Mutations in a nanobody designed against a bacterial KTSC domain-containing protein

An arginine closes the chain of the target, a bacterial KTSC domain-containing protein, and places a long, positively charged side chain in the site considered here. The rest of the site is mostly β-strand, with leucines, a methionine and small residues alongside two glutamates. The binder was a 114-residue nanobody. Every structure was a model, and every verdict on binding is a prediction drawn from such models, with nothing measured.

Target sequence: MEVYMNLGRGSGVAAYEIGQGAITVQFKDGAMYLYNNQSAGQANIIEMQRLARAGQGLNSFISRVVRKAYAEKLR

Starting nanobody: QVQLVESGGGLVQVGGSLRLSCVVSGSISSTYSTGWYRQAPGKRREMVADIFSSGMTSYAGSVKGRFTISRDNAKKTSYLQMNNVKPEDTGVYYCRLIDSRVYWGQGTQVTVSS

Predicted starting complex, target first:
């Protein structure tokens, strides 16, 4: 897991882990979700990975575009 | 095809130690996380410990200071060292692996006796 820099401030995302065609996102409430190409689509996964590395916009993108398209709720 | 095989479970006395192993077979991403979960009779499966590809670890509060998770990437194996075990540690212990998908092992029974 890598700490999300949260440059936009007020994000609900705490940490992330980037995998091949996948991303695991941990939220500040402790919930963890796996997203992958199959659940969210390759374009969305690429954008999530870019936003995670950039440190802003990830929570907003999940809320508006990805919504509930996770492969699995881990926690 | 990915398979997780747990081993090392069995009977252990209160205060004793036990080491669980989880061997991964098949093709997985070089970037993966793995962890151990447990389920006691009549209870939900709960997180025990996770170890991420970075080597960072996370533990349930009930096992902190007593259990240690580790991994050997060359052997594609994760370990759970259980020290100072308590009766509430009794249950089936499952290995979980996450790369682009989630994989579960079949579980190994741990029974803590007085």
């Amino acid at each position: 897991m890598e700490v999300y820099m949260n440059l936009g401030r007020g994000s609900g995302v705490a940490a992330y882990e980037i995998g091949q065609g996948a991303i695991t996102v941990q939220f500040k409430d402790g919930a963890m979700y796996l997203y992958n190409n199959q659940s969210a689509g390759q374009a969305n996964i690429i954008e999530m990975q870019r936003l995670a590395r950039a440190g802003q916009g990830l929570n907003s993108f999940i809320s508006r575009v990805v919504r509930k398209a996770y492969a699995e709720k881990l926690r | 095809q990915v398979q997780l095989v747990e081993s090392g479970g069995g009977l252990v006395q209160v205060g004793g130690s036990l080491r669980l192993s989880c061997v991964v077979s098949g093709s997985i991403s070089s970037t993966y996380s793995t962890g151990w979960y447990r389920q006691a009779p009549g209870k939900r499966r709960e997180m025990v410990a996770d170890i991420f590809s970075s080597g960072m670890t996370s533990y349930a509060g009930s096992v902190k200071g007593r259990f240690t998770i580790s991994r050997d990437n060359a052997k594609k194996t994760s370990y759970l060292q259980m020290n100072n075990v308590k009766p509430e540690d009794t249950g089936v212990y499952y290995c979980r692996l996450i790369d682009s998908r989630v994989y579960w092992g079949q579980g190994t029974q741990v029974t803590v006796s007085s």

Residues are numbered sequentially along each chain, without an antibody numbering scheme. Each trial mutated the incumbent, meaning the best design up to that point, and was compared with it. The starting nanobody, which could not be placed on the target with confidence, was the first incumbent.

Trial 1 changed Ser54 to Asn in CDR2, and in predicted binding the variant outperformed the incumbent. The new amide formed a hydrogen bond with the backbone of target Met1. Asparagine reaches farther than serine and may have supplied a foothold, although the starting model offered no reliable contacts for comparison. Asn54 was carried forward.

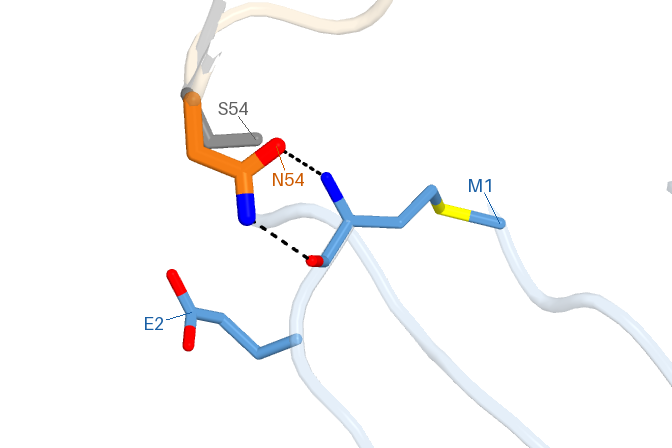
Ser54 to Asn near target Met1 and Glu2, with the old side chain gray, the new one orange and target residues blue, as in all close-ups. These views use one predicted model apiece and draw its polar contacts as dashes; the text follows the consensus of the predictions, so the two can differ.

Trial 2 introduced Ser58 to Asp in CDR2, and binding was predicted to improve. The serine had made a hydrogen bond to target Arg75, the terminal arginine, and the aspartate turned this into a salt bridge. A carboxylate both accepts hydrogen bonds from arginine and complements its charge, which probably accounted for the gain. Asp58 was kept.

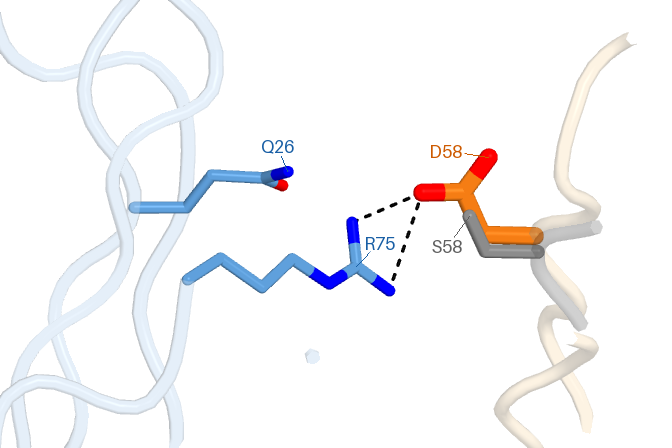
Ser58 to Asp, with target Gln26 and Arg75.

In trial 3, the sequence containing Asp99 to Thr and Ser100 to Ala, both in CDR3, was predicted to bind more tightly. Residue 99 only grazed target Ala22 and Leu34 before and after, while residue 100 kept its backbone hydrogen bond to target Asn36. Reduced polarity may have suited this partly hydrophobic patch, but the unchanged contacts did not explain the gain. Both mutations were retained, with neither tested alone.

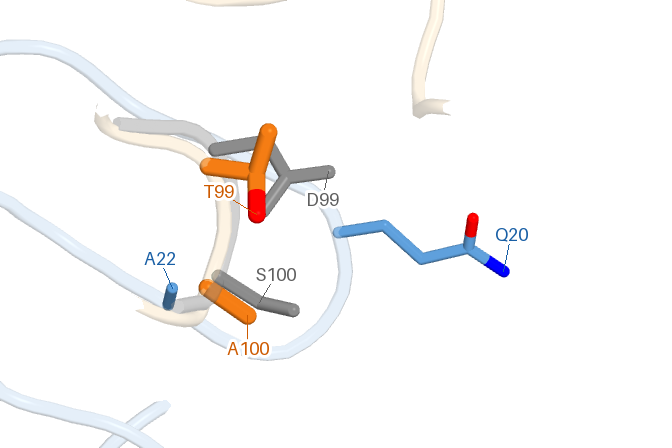
Asp99 to Thr and Ser100 to Ala, with target Gln20 and Ala22.

Trial 4 combined Ser30 to His and Thr31 to Ile in CDR1 with Asp50 to Gln in CDR2, and the predicted effect on binding was an improvement. Ser30 had lacked a stable contact, whereas His30 lay against target Glu17 and hydrogen-bonded to it. Residue 31 stayed peripheral, brushing target Glu17 instead of Ile18 and Gly19. Residue 50 exchanged a salt bridge with target Arg75 for a hydrogen bond to the backbone of target Leu74.

The nanobody also shifted on the target. Its Tyr32 gained packing against Glu17 and hydrogen bonds to the backbones of Gly19 and Ala22. Binder Phe52 and Asn54 lost their packing and hydrogen bond, respectively, with target Met1, and binder Ser53 lost a backbone hydrogen bond to Glu17. Closer engagement of CDR1 may have outweighed these losses, but no single mutation could be credited. All three entered the incumbent.

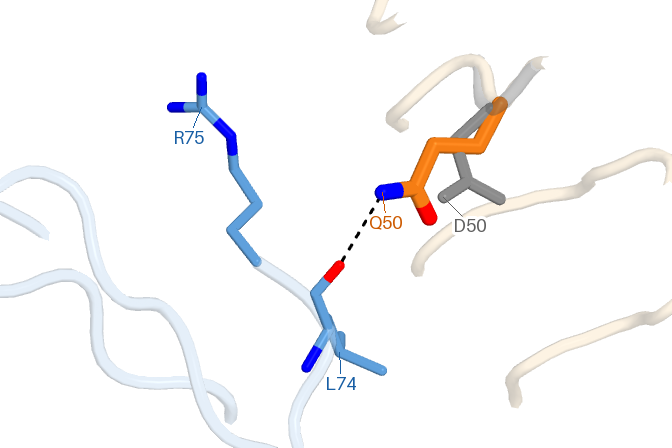
Asp50 to Gln in superimposed models, with target Leu74 and Arg75.

For the Ile98 to Leu variant of trial 5, predicted affinity declined sharply. In CDR3, Ile98 had rested against target Leu34 and Leu74, whereas the variant had no reliable placement. The two side chains are equally large and similarly hydrophobic but branch at different carbons, so the fit against the leucines probably depended on shape. Ile98 stayed.

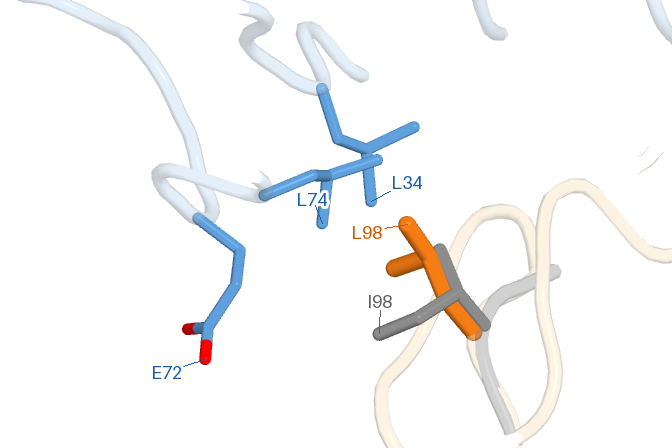
Ile98 to Leu in superimposed models, with target Leu34, Glu72 and Leu74.

Trial 6 made Tyr32 to Pro in CDR1 with Phe52 to Met and Ser53 to Pro in CDR2, and the predicted consequence was greatly weakened binding. Tyr32 had covered target Glu17, Ala22, Thr24 and Leu34 besides making its two hydrogen bonds. Phe52 had lain against target Met32, Leu74 and Arg75, and Ser53 had hydrogen-bonded to Glu17. The variant could not be positioned confidently. Losing two rings and constraining two loops with proline could each have contributed, and the set was dropped.

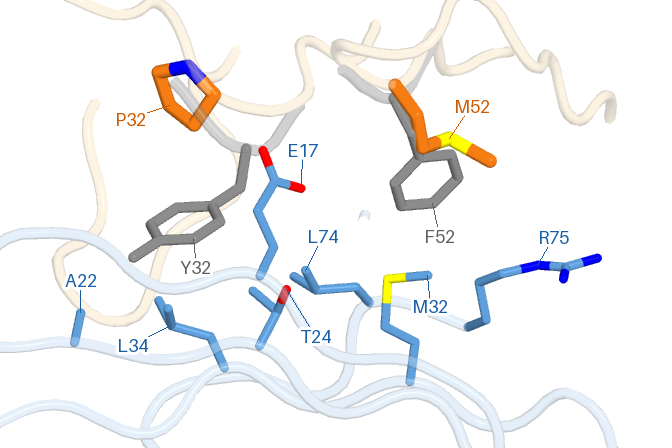
Tyr32 to Pro and Phe52 to Met in superimposed models, with target residues including Glu17, Ala22, Met32 and Leu74.

Trial 7 changed Asp58 to Tyr, and the variant was predicted to underperform the incumbent by a wide margin. The aspartate had both packed against target Arg75 and paired with its charge, while the tyrosine gave no dependable model of the complex. Since neutral serine had supported a pose in an earlier design, the ring's bulk may have mattered as well as the lost charge. Asp58 remained.

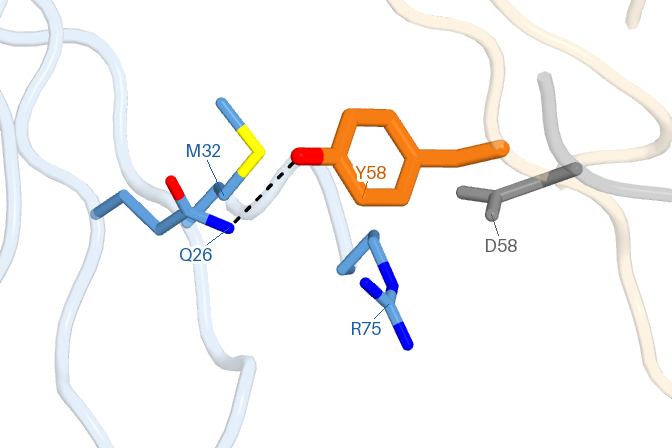
Asp58 to Tyr, with target Gln26, Met32 and Arg75.

When trial 8 introduced Tyr32 to Arg, Phe52 to Leu and Asn54 to Tyr, binding was predicted to weaken severely. Asn54 by then made only a glancing contact with target Met1, but the other two mutations removed rings that each spanned several target residues. No convincing pose emerged. Neither a flexible, charged arginine nor a smaller leucine was likely to reproduce a flat aromatic surface, although their effects could not be separated. None of the three was kept.

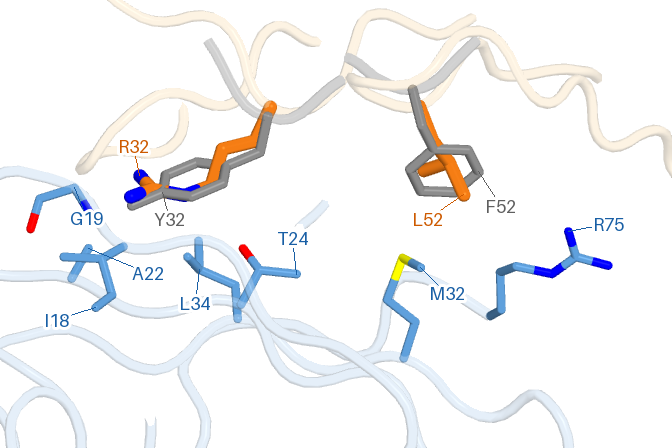
Tyr32 to Arg and Phe52 to Leu, with target residues including Ala22, Thr24, Met32 and Arg75.

The sequence of trial 9, containing Thr99 to His, was predicted to bind far more loosely. Thr99 had only skimmed target Leu34, yet the variant's position on the target became uncertain. So slight a contact did not explain the result. The larger ring may have crowded the interface or altered the shape of CDR3, and Thr99 was retained.

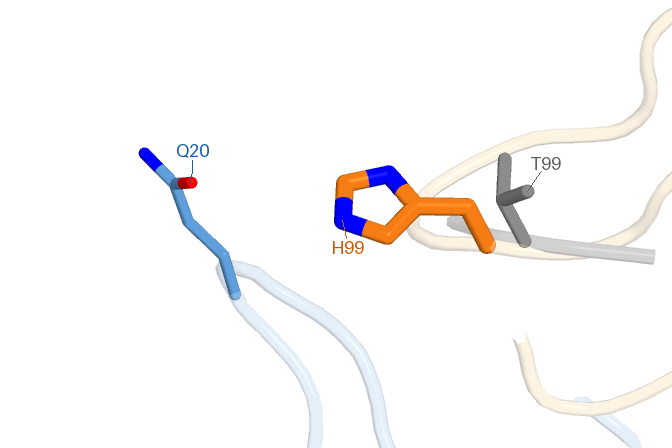
Thr99 to His, with target Gln20.

Trial 10 paired Phe52 to Glu with Val102 to Arg in CDR3, and the predicted effect was a large reduction in binding. Phe52 had been seated on target Met32, Leu74 and Arg75, and Val102 against target Glu72. Each new charge might seem to complement a nearby target residue, but no reliable complex resulted. The nonpolar packing may have been worth more than the possible salt bridges. Both mutations were discarded.

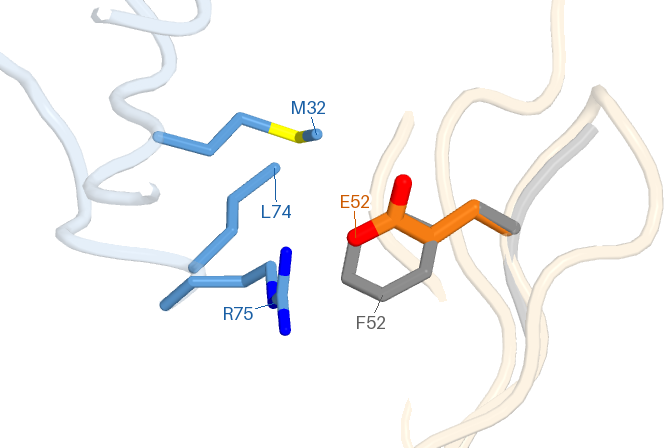
Phe52 to Glu in superimposed models, with target Met32, Leu74 and Arg75.

For the Ala100 to Val variant of trial 11, computed affinity fell steeply. Valine preserved the backbone hydrogen bond to target Asn36 and added packing against target Ala22. However, the nanobody moved, and its Tyr32 lost the hydrogen bond to the Ala22 backbone. The branched side chain may have pushed the binder out of a better overall fit despite the added contact. Ala100 stayed.

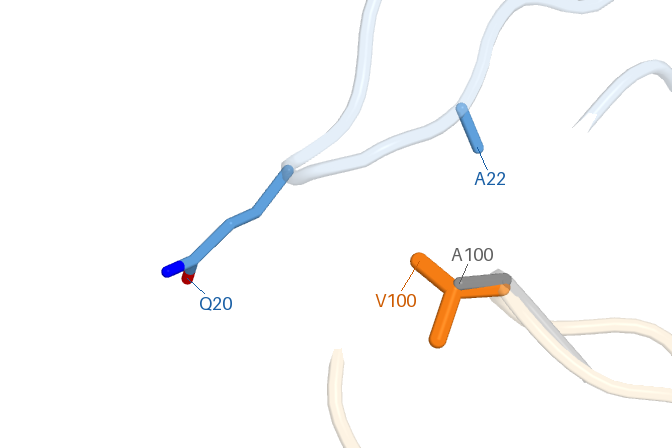
Ala100 to Val, with target Gln20 and Ala22.

The predicted consequence of Tyr32 to Trp, in trial 12, was much weaker binding. The indole lay against target Glu17, Gly19, Ala22 and Thr24 and hydrogen-bonded to Thr24 and the Glu17 backbone. It gave up the tyrosine's packing on Leu34 and its bonds to the Gly19 and Ala22 backbones. Contacts remained plentiful, so the larger ring may simply have fitted the surface less well. The mutation was not adopted.

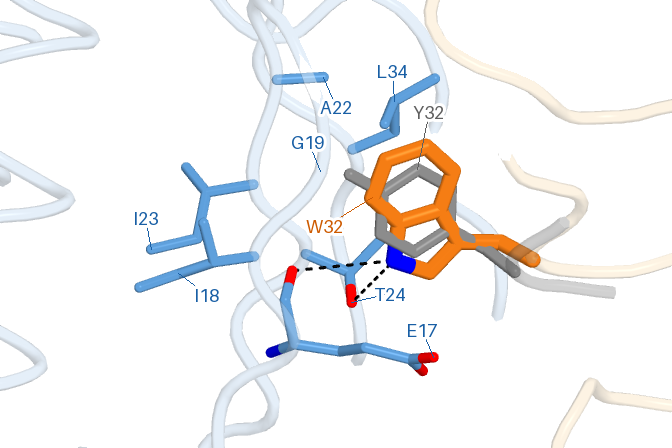
Tyr32 to Trp, with the target stretch Glu17 to Gly19 and Ala22, Ile23, Thr24 and Leu34.

Trial 13 changed Tyr32 to Met, and in predicted binding the variant fell far below the incumbent. Methionine still touched target Glu17 and Ala22 but lost Thr24, Leu34 and both hydrogen bonds. Elsewhere, binder Ser53 gained a hydrogen bond to the backbone of target Met1, and binder Asp58 stopped packing against Arg75. A narrow, flexible chain apparently covered too little of the patch. The incumbent was unchanged.

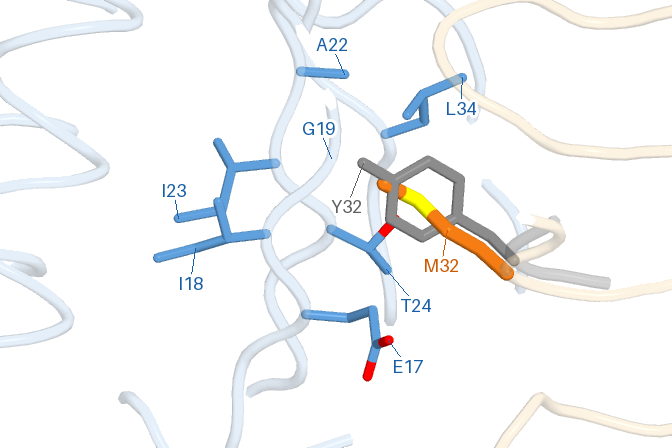
Tyr32 to Met, with target residues including Glu17, Ala22, Thr24 and Leu34.

With Arg96 to Gly and Val102 to Ala introduced into CDR3 in trial 14, binding was expected to weaken greatly. Arg96 had formed a salt bridge with target Glu72, and Val102 had packed against the same residue. The variant had no trustworthy pose, plausibly because the two truncations removed both kinds of hold on that glutamate. Their separate costs were unknown, and neither was kept.

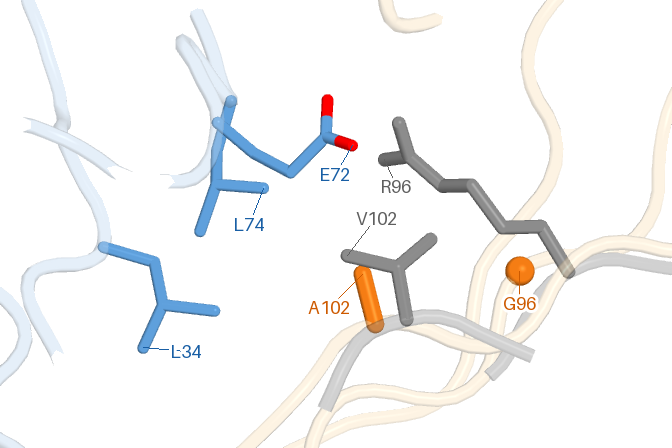
Arg96 to Gly and Val102 to Ala, with target Leu34, Glu72 and Leu74.

In trial 15, the sequence containing Tyr32 to Phe was predicted to bind more tightly. Without the hydroxyl, the hydrogen bonds to the target's Gly19 and Ala22 backbones disappeared. The ring nevertheless kept its packing on Glu17, Ala22, Thr24 and Leu34 and added Ile18. Together with the tryptophan and methionine results, this suggested that a well-seated six-membered ring mattered more than hydrogen bonding here. Phe32 was carried forward.

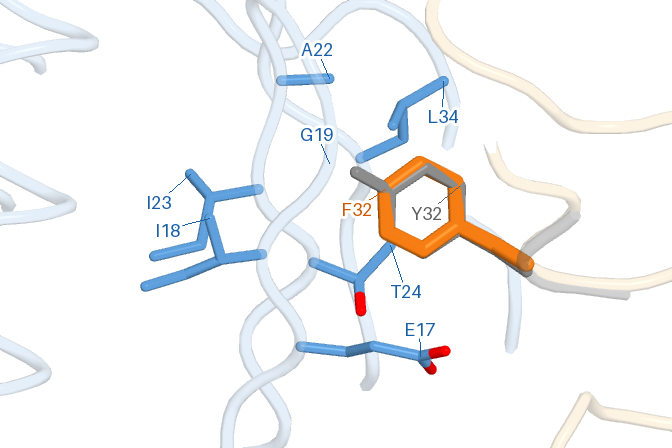
Tyr32 to Phe, with target residues including Glu17, Ile18, Ala22, Thr24 and Leu34.

Trial 16 combined Phe52 to Gly with Thr99 to Glu and Arg101 to Gly in CDR3, and the predicted effect was a steep reduction in binding. Thr99 had scarcely reached target Leu34 and Arg101 had no persistent contact, whereas Phe52 had covered target Met32, Leu74 and Arg75. The variant could not be reliably placed. The missing ring was an obvious suspect, but residue 99 had already proved sensitive and glycines can loosen loops. The set was rejected.

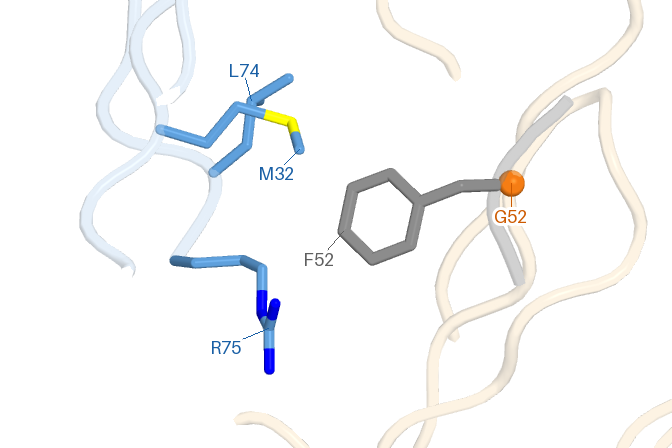
Phe52 to Gly in superimposed models, with target Met32, Leu74 and Arg75.

For the His30 to Met variant of trial 17, predicted affinity declined. Histidine had hydrogen-bonded to target Glu17 and packed against both Glu17 and Gly19, while methionine retained only the Gly19 contact. Its side chain has no good hydrogen-bond donor for a carboxylate, which probably explained the loss. His30 remained.

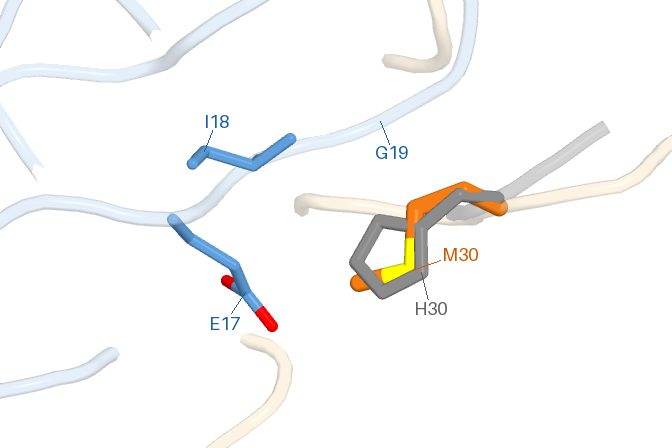
His30 to Met, with target Glu17, Ile18 and Gly19.

Trial 18 made Phe32 to Leu and Ile98 to Phe, with greatly weakened binding as the predicted consequence. Phe32 had spanned the target patch from Glu17 to Leu34, and Ile98 had sat against Leu34 and Leu74. No confident placement survived. Both positions stayed hydrophobic, so a mismatch of size or shape at either or both was the likely cause. Neither mutation was adopted.

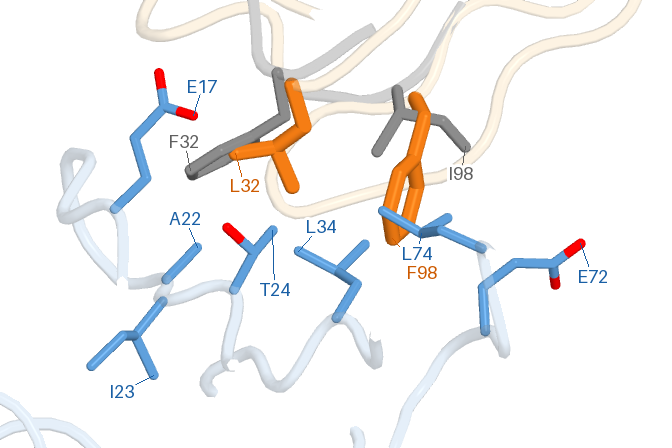
Phe32 to Leu and Ile98 to Phe in superimposed models, with target residues including Glu17, Ala22, Leu34 and Leu74.

The best design overall was the incumbent from trial 15. It differed from the start by His30, Ile31, Phe32, Gln50, Asn54, Asp58, Thr99 and Ala100. Its interface was modeled with confidence, and its predicted binding was far better than that of the starting nanobody.

Final nanobody: QVQLVESGGGLVQVGGSLRLSCVVSGSISHIFSTGWYRQAPGKRREMVAQIFSNGMTDYAGSVKGRFTISRDNAKKTSYLQMNNVKPEDTGVYYCRLITARVYWGQGTQVTVSS

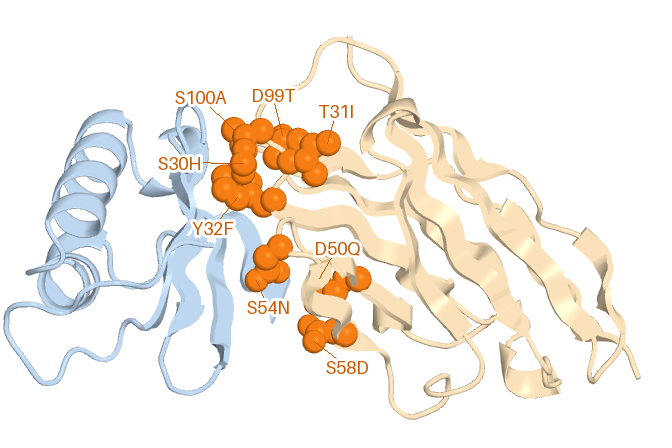
The whole final complex, with the target pale blue, the binder pale orange and side chains that differ from the start as orange spheres.

Against this target, the predictions favored closely fitted hydrophobic side chains at three binder positions. Phenylalanine was preferred at 32, over target Glu17, Ile18, Ala22, Thr24 and Leu34, and isoleucine at 98, against Leu34 and Leu74. Phe52 covered target Met32, Leu74 and Arg75, and every variant lacking it fared poorly, although it was never mutated alone.

Around this core, the models favored complementary partners for the target's charges. Arg75 was met by binder Asp58, with Met56 packed alongside. Glu72 was met by Arg96 and Val102, and Glu17 by hydrogen bonds from His30 and Ser53. Binder Gln50 bonded to the backbone of target Leu74, and the backbone of Ala100 to target Asn36.

The predictions argued against bulk at binder positions 58, 99 and 100, against losing the hydrogen-bond donor at 30, and against trading the aromatic rings for charged or smaller residues. They also disfavored treating hydrophobic residues as interchangeable, since leucine at 98 and tryptophan or methionine at 32 each carried a large computed cost.